Q: An arginine on a loop of the target meets two helices of this 80-residue minibinder. The target is the beta-lactamase hydrolase-like, phosphatase-like domain-containing protein from Nitrosomonas.

Target sequence: MFFARTIITLLVLSSTSLVFAKDQVPYATQVNDLMRYYRVTPQIATSGALTHDSIQELVKHSFNTVIDLRIESEGTPNERKAVEAAGMTYINIPVTNDGVNESQLIAFKRVLEQASPPFLVHCATGNRAGAMWTAYRLKEGISPEIAFKEGRAAGMSVGMEEKIKKYWCAKIEGGC

Starting binder: MSEENKIKVKFSEEDIKFFRDVTQLVKLYKESEEEEKLYKEMAEDLKLAEKGELELKSEEEAEEIRKELREISDFYDEKY

In silico complex, binder last:
Amino acid sequence: MFFARTIITLLVLSSTSLVFAKDQVPYATQVNDLMRYYRVTPQIATSGALTHDSIQELVKHSFNTVIDLRIESEGTPNERKAVEAAGMTYINIPVTNDGVNESQLIAFKRVLEQASPPFLVHCATGNRAGAMWTAYRLKEGISPEIAFKEGRAAGMSVGMEEKIKKYWCAKIEGGC
Amino acid sequence: MSEENKIKVKFSEEDIKFFRDVTQLVKLYKESEEEEKLYKEMAEDLKLAEKGELELKSEEEAEEIRKELREISDFYDEKY
């Protein structure tokens, strides 16, 4: 019995990038087996949860650092082992659906400055990764219009966007 | 059984990416028999949409699909 095409109850831009090293796939909007993959810069991409197969795809695409924004109960110890066994650096900056706070953003910025690109920034669904990216871009002085557009493209939910606006727009010159 | 008038709706590349992403969300995080059934239906419809072969009653039905995909996405975003 086929479910009518009439609708399943669940019910539905672009980026610009600079070209970098030959081992990186510039402007790729999709990498096999990476859920909600989005390239926010030539050296930084975002996604949802990784699998064993997607970790191997990261190696194939010359990623060097995985920044996991999940909390420990979501499987961070096992992912650390798998990522490090694949030859990449693993950094965990735990973020919850409460939003991104200042210490988390400072840690994120430090990793981007000190670890080796290309970076994959991920969480369970992409939501927290989009949120972290938005907060980072706002703090770097990027216009709110662009920062939020990028965050949404990376997978930030409407609910998370509201939390990021409430906290971070008050902390930047000119507001949102 | 009579066939209804249907059109082949062409989803944008952005819509297809979203459809694919949400289908992968359900695939990865489904826990119930209902979610399993949902995944299978979404996967079948996605295959057709990727080929430009998904037949719908109207463009409004396509818009309803977009809204439902958003609701599913929001459900998993809220849960995790």

How do they fit together?

A: That arginine is Arg36. It touches the binder's Asp21 in helix 1, and in helix 3 it hydrogen-bonds to Ser73 and forms a salt bridge with Asp77. The binder's Gln24, Leu25 and Tyr29 cover a target patch made of Met35, Ala124 and Thr125. All structures and binding effects here are model predictions, so experiments might show something different.

Q: What does Gln24→Lys do in the binder's first helix?

A: Predicted affinity is about the same, so the starting design remains the template for further mutations. The pose shifts, but either side chain rests against target Met35, suggesting that both carbon stems serve.

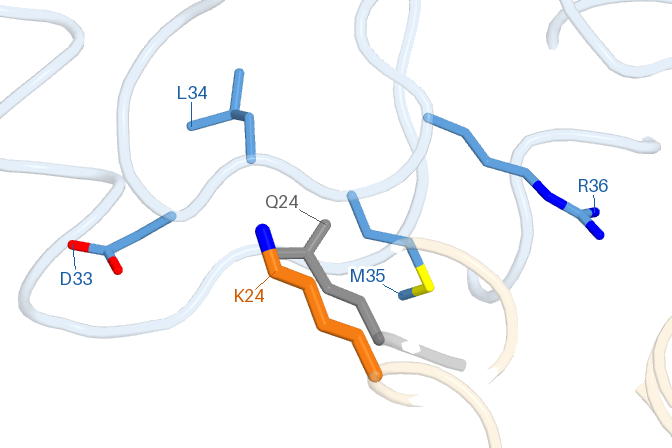
Gln24→Lys beside target Met35 and Arg36, with the old side chain gray, the new one orange and target residues blue. Dashes in these pictures mark polar contacts in a single prediction; only those that persist from model to model count as bonds in the text.

Q: And Arg66→Val, in helix 3?

A: It is predicted to be harmless but no help, and is not kept. The binder moves somewhat, and neither residue makes lasting contact with the target.

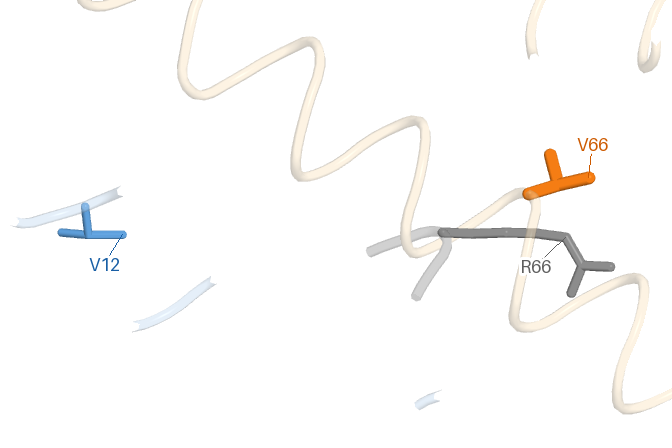
Arg66→Val with target Val12.

Q: What about Leu69→Met, a turn further along?

A: No real change in affinity is expected, and the template stands. This mutant adopts a different pose, yet methionine, like leucine, finds no steady partner on the target.

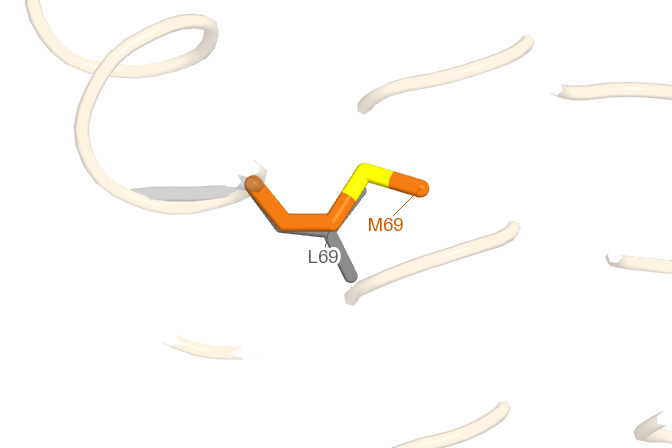
Leu69→Met, with the old binder laid onto the new pose and no target residue near enough to draw.

Q: How does Ile72→Arg fare in the same helix?

A: The mutant is predicted to bind far worse and is dropped. Isoleucine only grazes target Leu10, but with arginine the binder has no reliable placement. So faint a contact hardly explains this; perhaps the charge disturbs the binder's own packing.

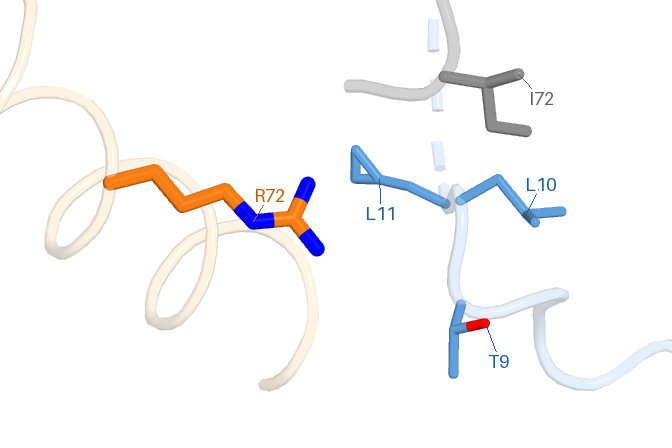
Ile72→Arg laid onto the earlier pose, near target Thr9, Leu10 and Leu11.

Q: What happens with Asp77→Ser?

A: This is expected to enhance affinity, and the mutant becomes the template. The salt bridge to target Arg36 gives way to a hydrogen bond, while contact with target Asn127 persists. As the pose shifts, binder Asp74 reaches target Ser157 and Val158, and binder Glu78 bonds to the backbone of target Gly159, although binder Tyr80 leaves target Ala124. The smaller side chain may let helix 3 settle more comfortably.

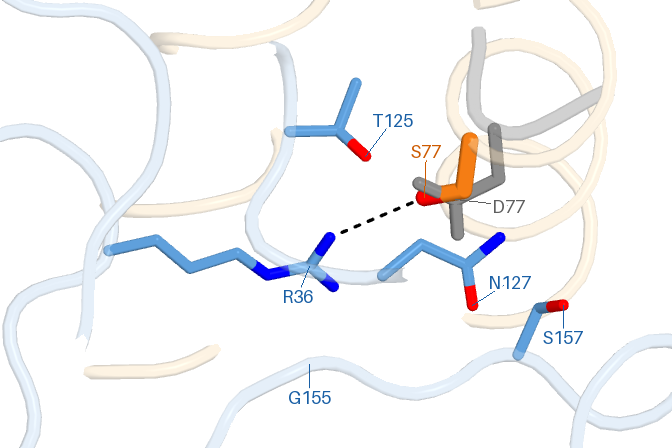
Asp77→Ser among target Arg36, Thr125, Asn127 and Ser157.

Q: And Tyr80→Met, at the binder's tail?

A: Predicted affinity is higher, so methionine is carried forward. Tyrosine offers a backbone hydrogen bond to target Arg128, whereas methionine lies against target Ala124, a small nonpolar surface that may suit a flexible side chain. Binder Ser77 also switches its hydrogen bond from target Arg36 to Thr125, and binder Asp74 loses touch with target Val158.

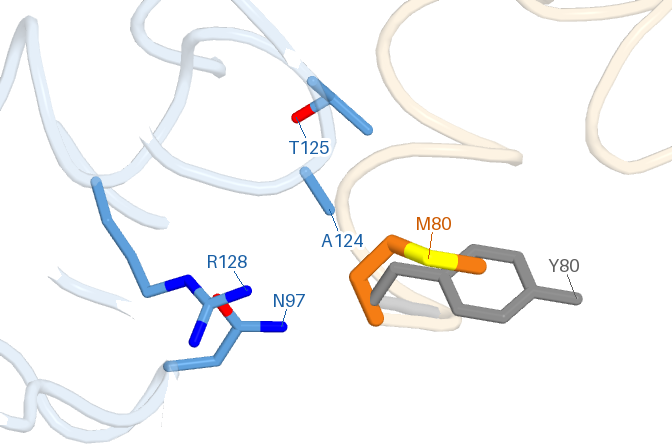
Tyr80→Met with target Asn97, Ala124, Thr125 and Arg128.

Q: Back in helix 1, what does Phe18→Asn do?

A: The predicted effect is strongly negative, and phenylalanine stays. Its ring just brushes target Arg36, yet the mutant has no dependable pose. A small polar residue may fail to support the helix as the large hydrophobic ring does.

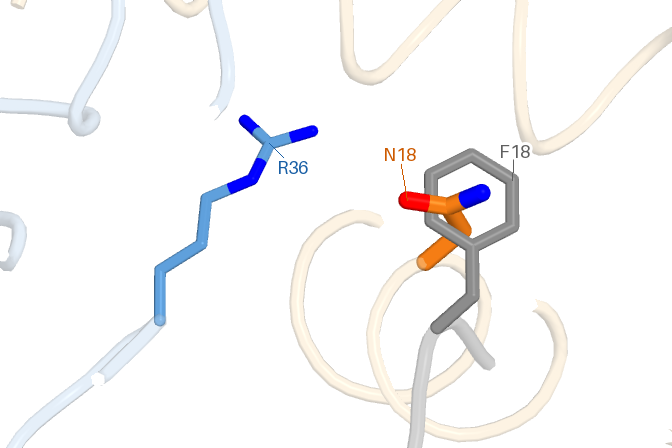
Phe18→Asn laid onto the earlier pose, beside target Arg36.

Q: What about Tyr29→Phe?

A: It is expected to reduce affinity and is set aside. Removing the hydroxyl removes the hydrogen bond to the backbone of target Ala124, along with the packing there. The ring still meets target Thr125, and contacts change elsewhere, but the hydroxyl appears to be a useful anchor.

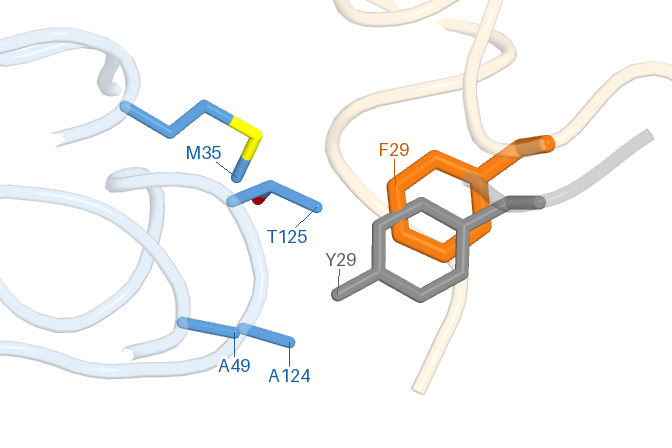
Tyr29→Phe near target Met35, Ala124 and Thr125.

Q: How does Lys17→Ile turn out?

A: Predicted affinity is much lower, so the template is unchanged. This helix 1 lysine donates a hydrogen bond to the backbone of target Tyr37. Isoleucine's side chain cannot, which may be partly why no convincing pose emerges.

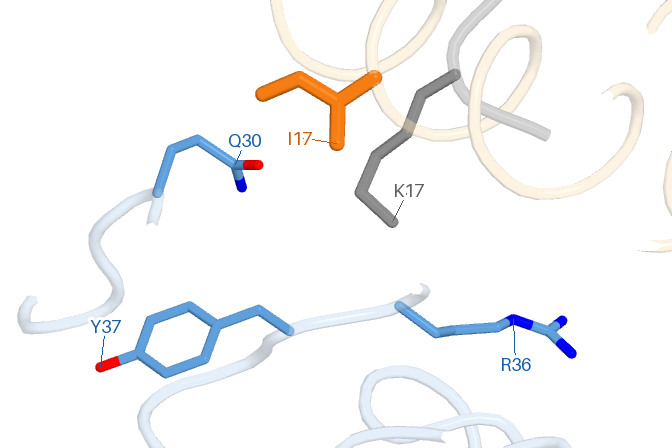
Lys17→Ile with target Gln30, Arg36 and Tyr37.

Q: With Met80 in place, what does Ser77→Asp do?

A: The reversal is predicted to be harmful, and serine stays. Aspartate regains the salt bridge with target Arg36 and keeps the bonds to target Asn97 and Thr125. It also touches target Ser157, but the binder's Asp74 and Glu78 lose contacts with that serine, a cost that seems to outweigh the charge pair.

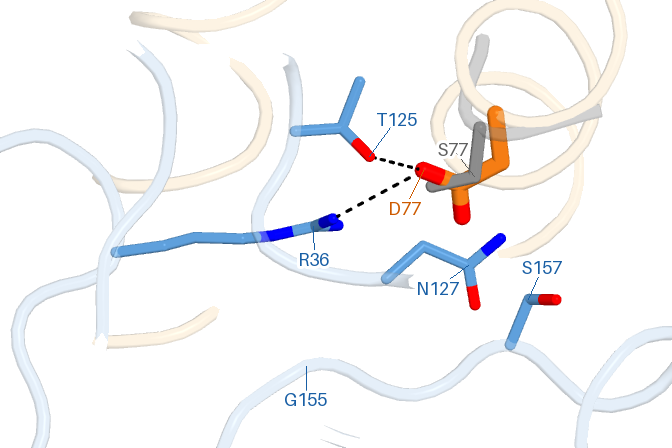
Ser77→Asp among target Arg36, Thr125, Asn127 and Ser157.

Q: And Asp74→Trp, in helix 3?

A: This mutant is predicted to bind much worse and is discarded. Aspartate sits against target Ser157, while with tryptophan the binder's placement becomes uncertain. There is probably too little room beside this loop for the double ring.

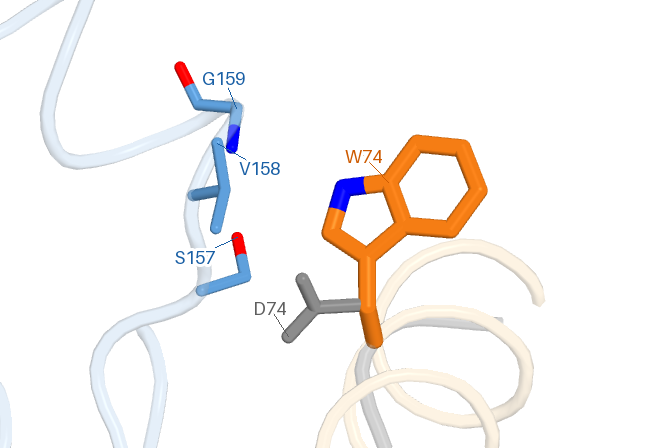
Asp74→Trp laid onto the earlier pose, by target Ser157, Val158 and Gly159.

Q: What about Asp74→Glu?

A: The predicted effect is negative, so aspartate remains. Glutamate keeps the contact with target Ser157 and adds packing and a hydrogen bond at target Val158. However, the pose shifts, and binder Ser77 trades its bonds to target Asn97 and Thr125 for ones to Arg36 and Asn127. The extra length may nudge the helix out of position.

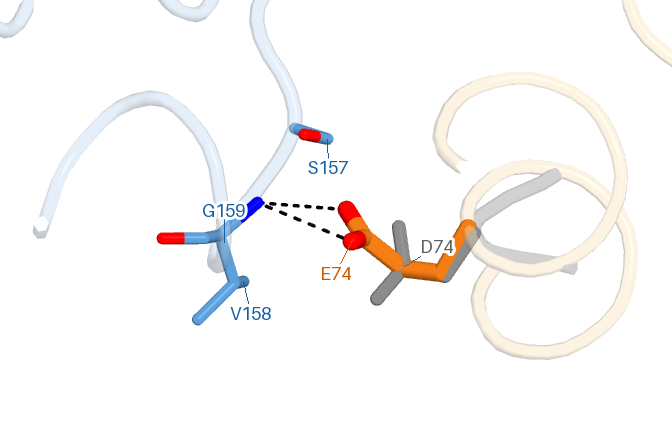
Asp74→Glu by target Ser157, Val158 and Gly159, with the old binder laid onto the new pose.

Q: What comes of Leu25→Ile, in helix 1?

A: It is predicted to be helpful and joins the template. Both isomers nestle against target Met35 and Thr125, but the pose adjusts and binder Asp21 now reaches Met35 too. Branching nearer the backbone may seat the helix better on this patch.

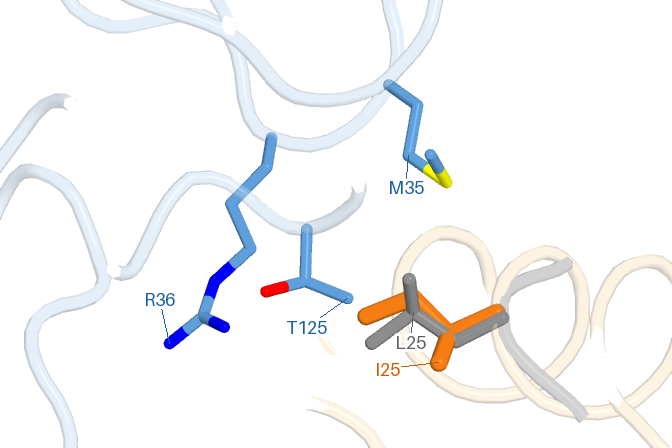
Leu25→Ile near target Met35, Arg36 and Thr125, with the old binder laid onto the new pose.

Q: And Lys79→Arg, at the end of helix 3?

A: The mutant is predicted to bind better and becomes the template. Either residue only skims target Asn97, so direct contact does not explain the gain. The benefit may be indirect, since binder Met80 now also leans on target Thr125.

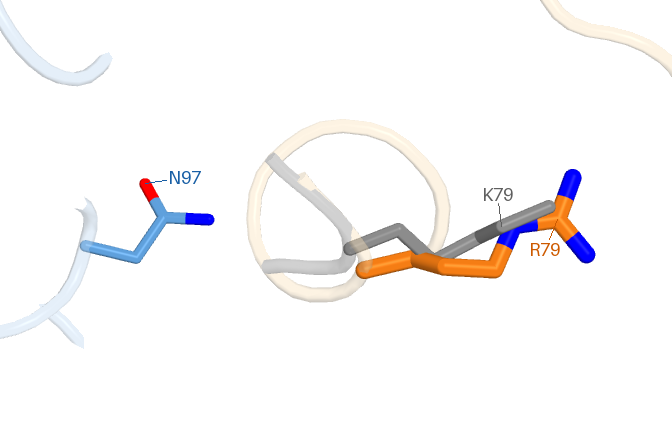
Lys79→Arg beside target Asn97.

Q: How does Ser77→Asp behave alongside Ile25 and Arg79?

A: Predicted affinity is far lower, and serine is retained. The salt bridge to target Arg36 returns, but binder Asp74 lets go of target Ser157 and Val158, and binder Asp21 leaves target Met35. Aspartate again seems to make its own contacts at the expense of others.

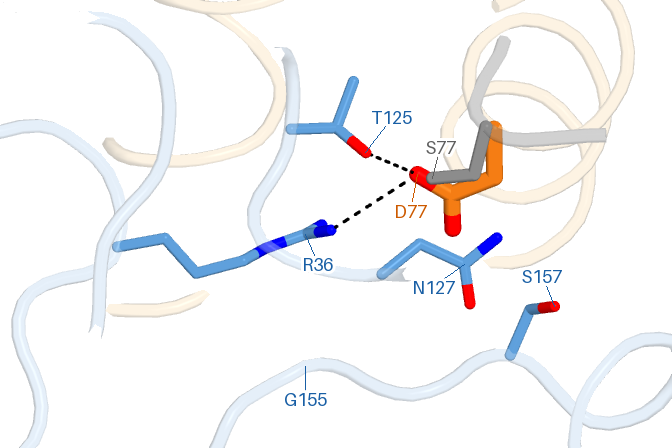
Ser77→Asp with target Arg36, Thr125, Asn127 and Ser157.

Q: What does Asp21→Ile do?

A: It is expected to reduce affinity sharply and is not adopted. Aspartate touches target Met35 and Arg36 and hydrogen-bonds to the arginine's backbone. The mutant has no trustworthy pose, plausibly because isoleucine supplies neither that bond nor a complementary charge.

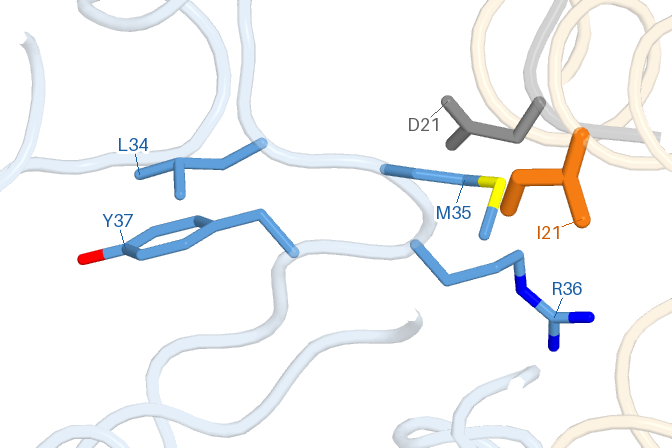
Asp21→Ile laid onto the earlier pose, near target Met35, Arg36 and Tyr37.

Q: And Asp74→Asn?

A: Predicted affinity is lower, so the template keeps aspartate. Asparagine preserves both the contact with target Ser157 and the bond to the backbone of target Val158. Elsewhere, binder Lys17 gains a bond to target Tyr37, but binder Asp21 loses target Met35, and binder Met80 loses target Asn97 and Thr125. Charge may therefore matter here as well as size.

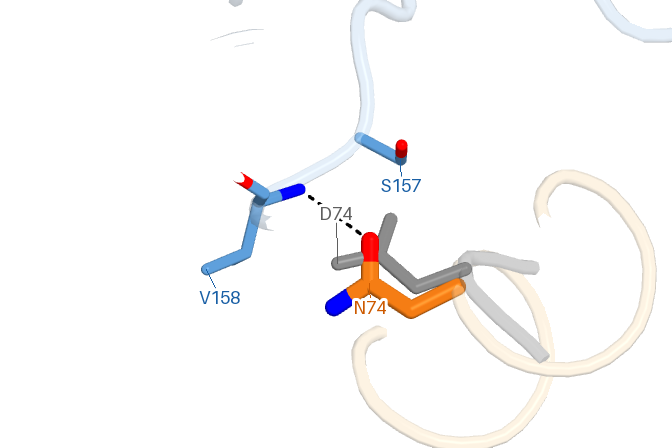
Asp74→Asn beside target Ser157 and Val158.

Q: Which design comes out best overall?

A: The one carrying Leu25→Ile, Asp77→Ser, Lys79→Arg and Tyr80→Met. It is predicted to bind far better than the start, with a confidently modelled interface.

Final binder: MSEENKIKVKFSEEDIKFFRDVTQIVKLYKESEEEEKLYKEMAEDLKLAEKGELELKSEEEAEEIRKELREISDFYSERM

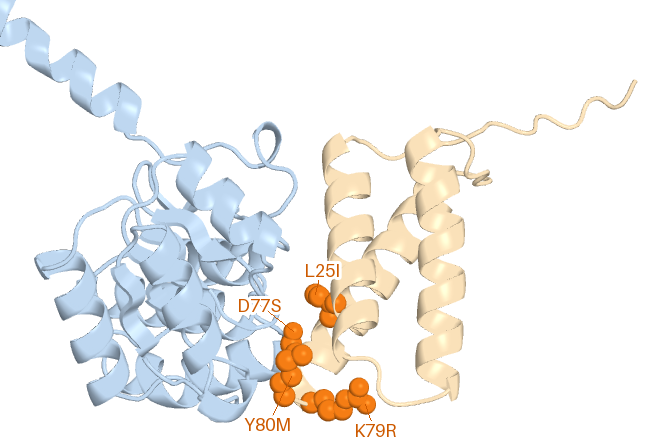
The final complex, with the target pale blue, the binder pale orange and side chains that differ from the start as orange spheres.

Q: What does this target want from a binder?

A: In helix 1, the predictions favor polar side chains that reach the target's backbone: Lys17 and Asp21 along the loop around Arg36, and Tyr29 at Ala124. They also favor hydrophobic Ile25 against target Met35 and Thr125. Further along the binder, they prefer short, acidic Asp74 by target Ser157 and Val158, small Ser77 by Thr125 and Asn127, and flexible Met80 on Ala124, with Arg79 as its neighbor.

Binder positions 24, 66 and 69 tolerate the mutations tried. The predictions argue against polar replacements for Phe18 or Ile72, against stripping hydrogen-bonding groups from positions 17, 21 or 29, and against enlarging or neutralizing Asp74. They also disfavor aspartate at 77, despite its salt bridge to target Arg36.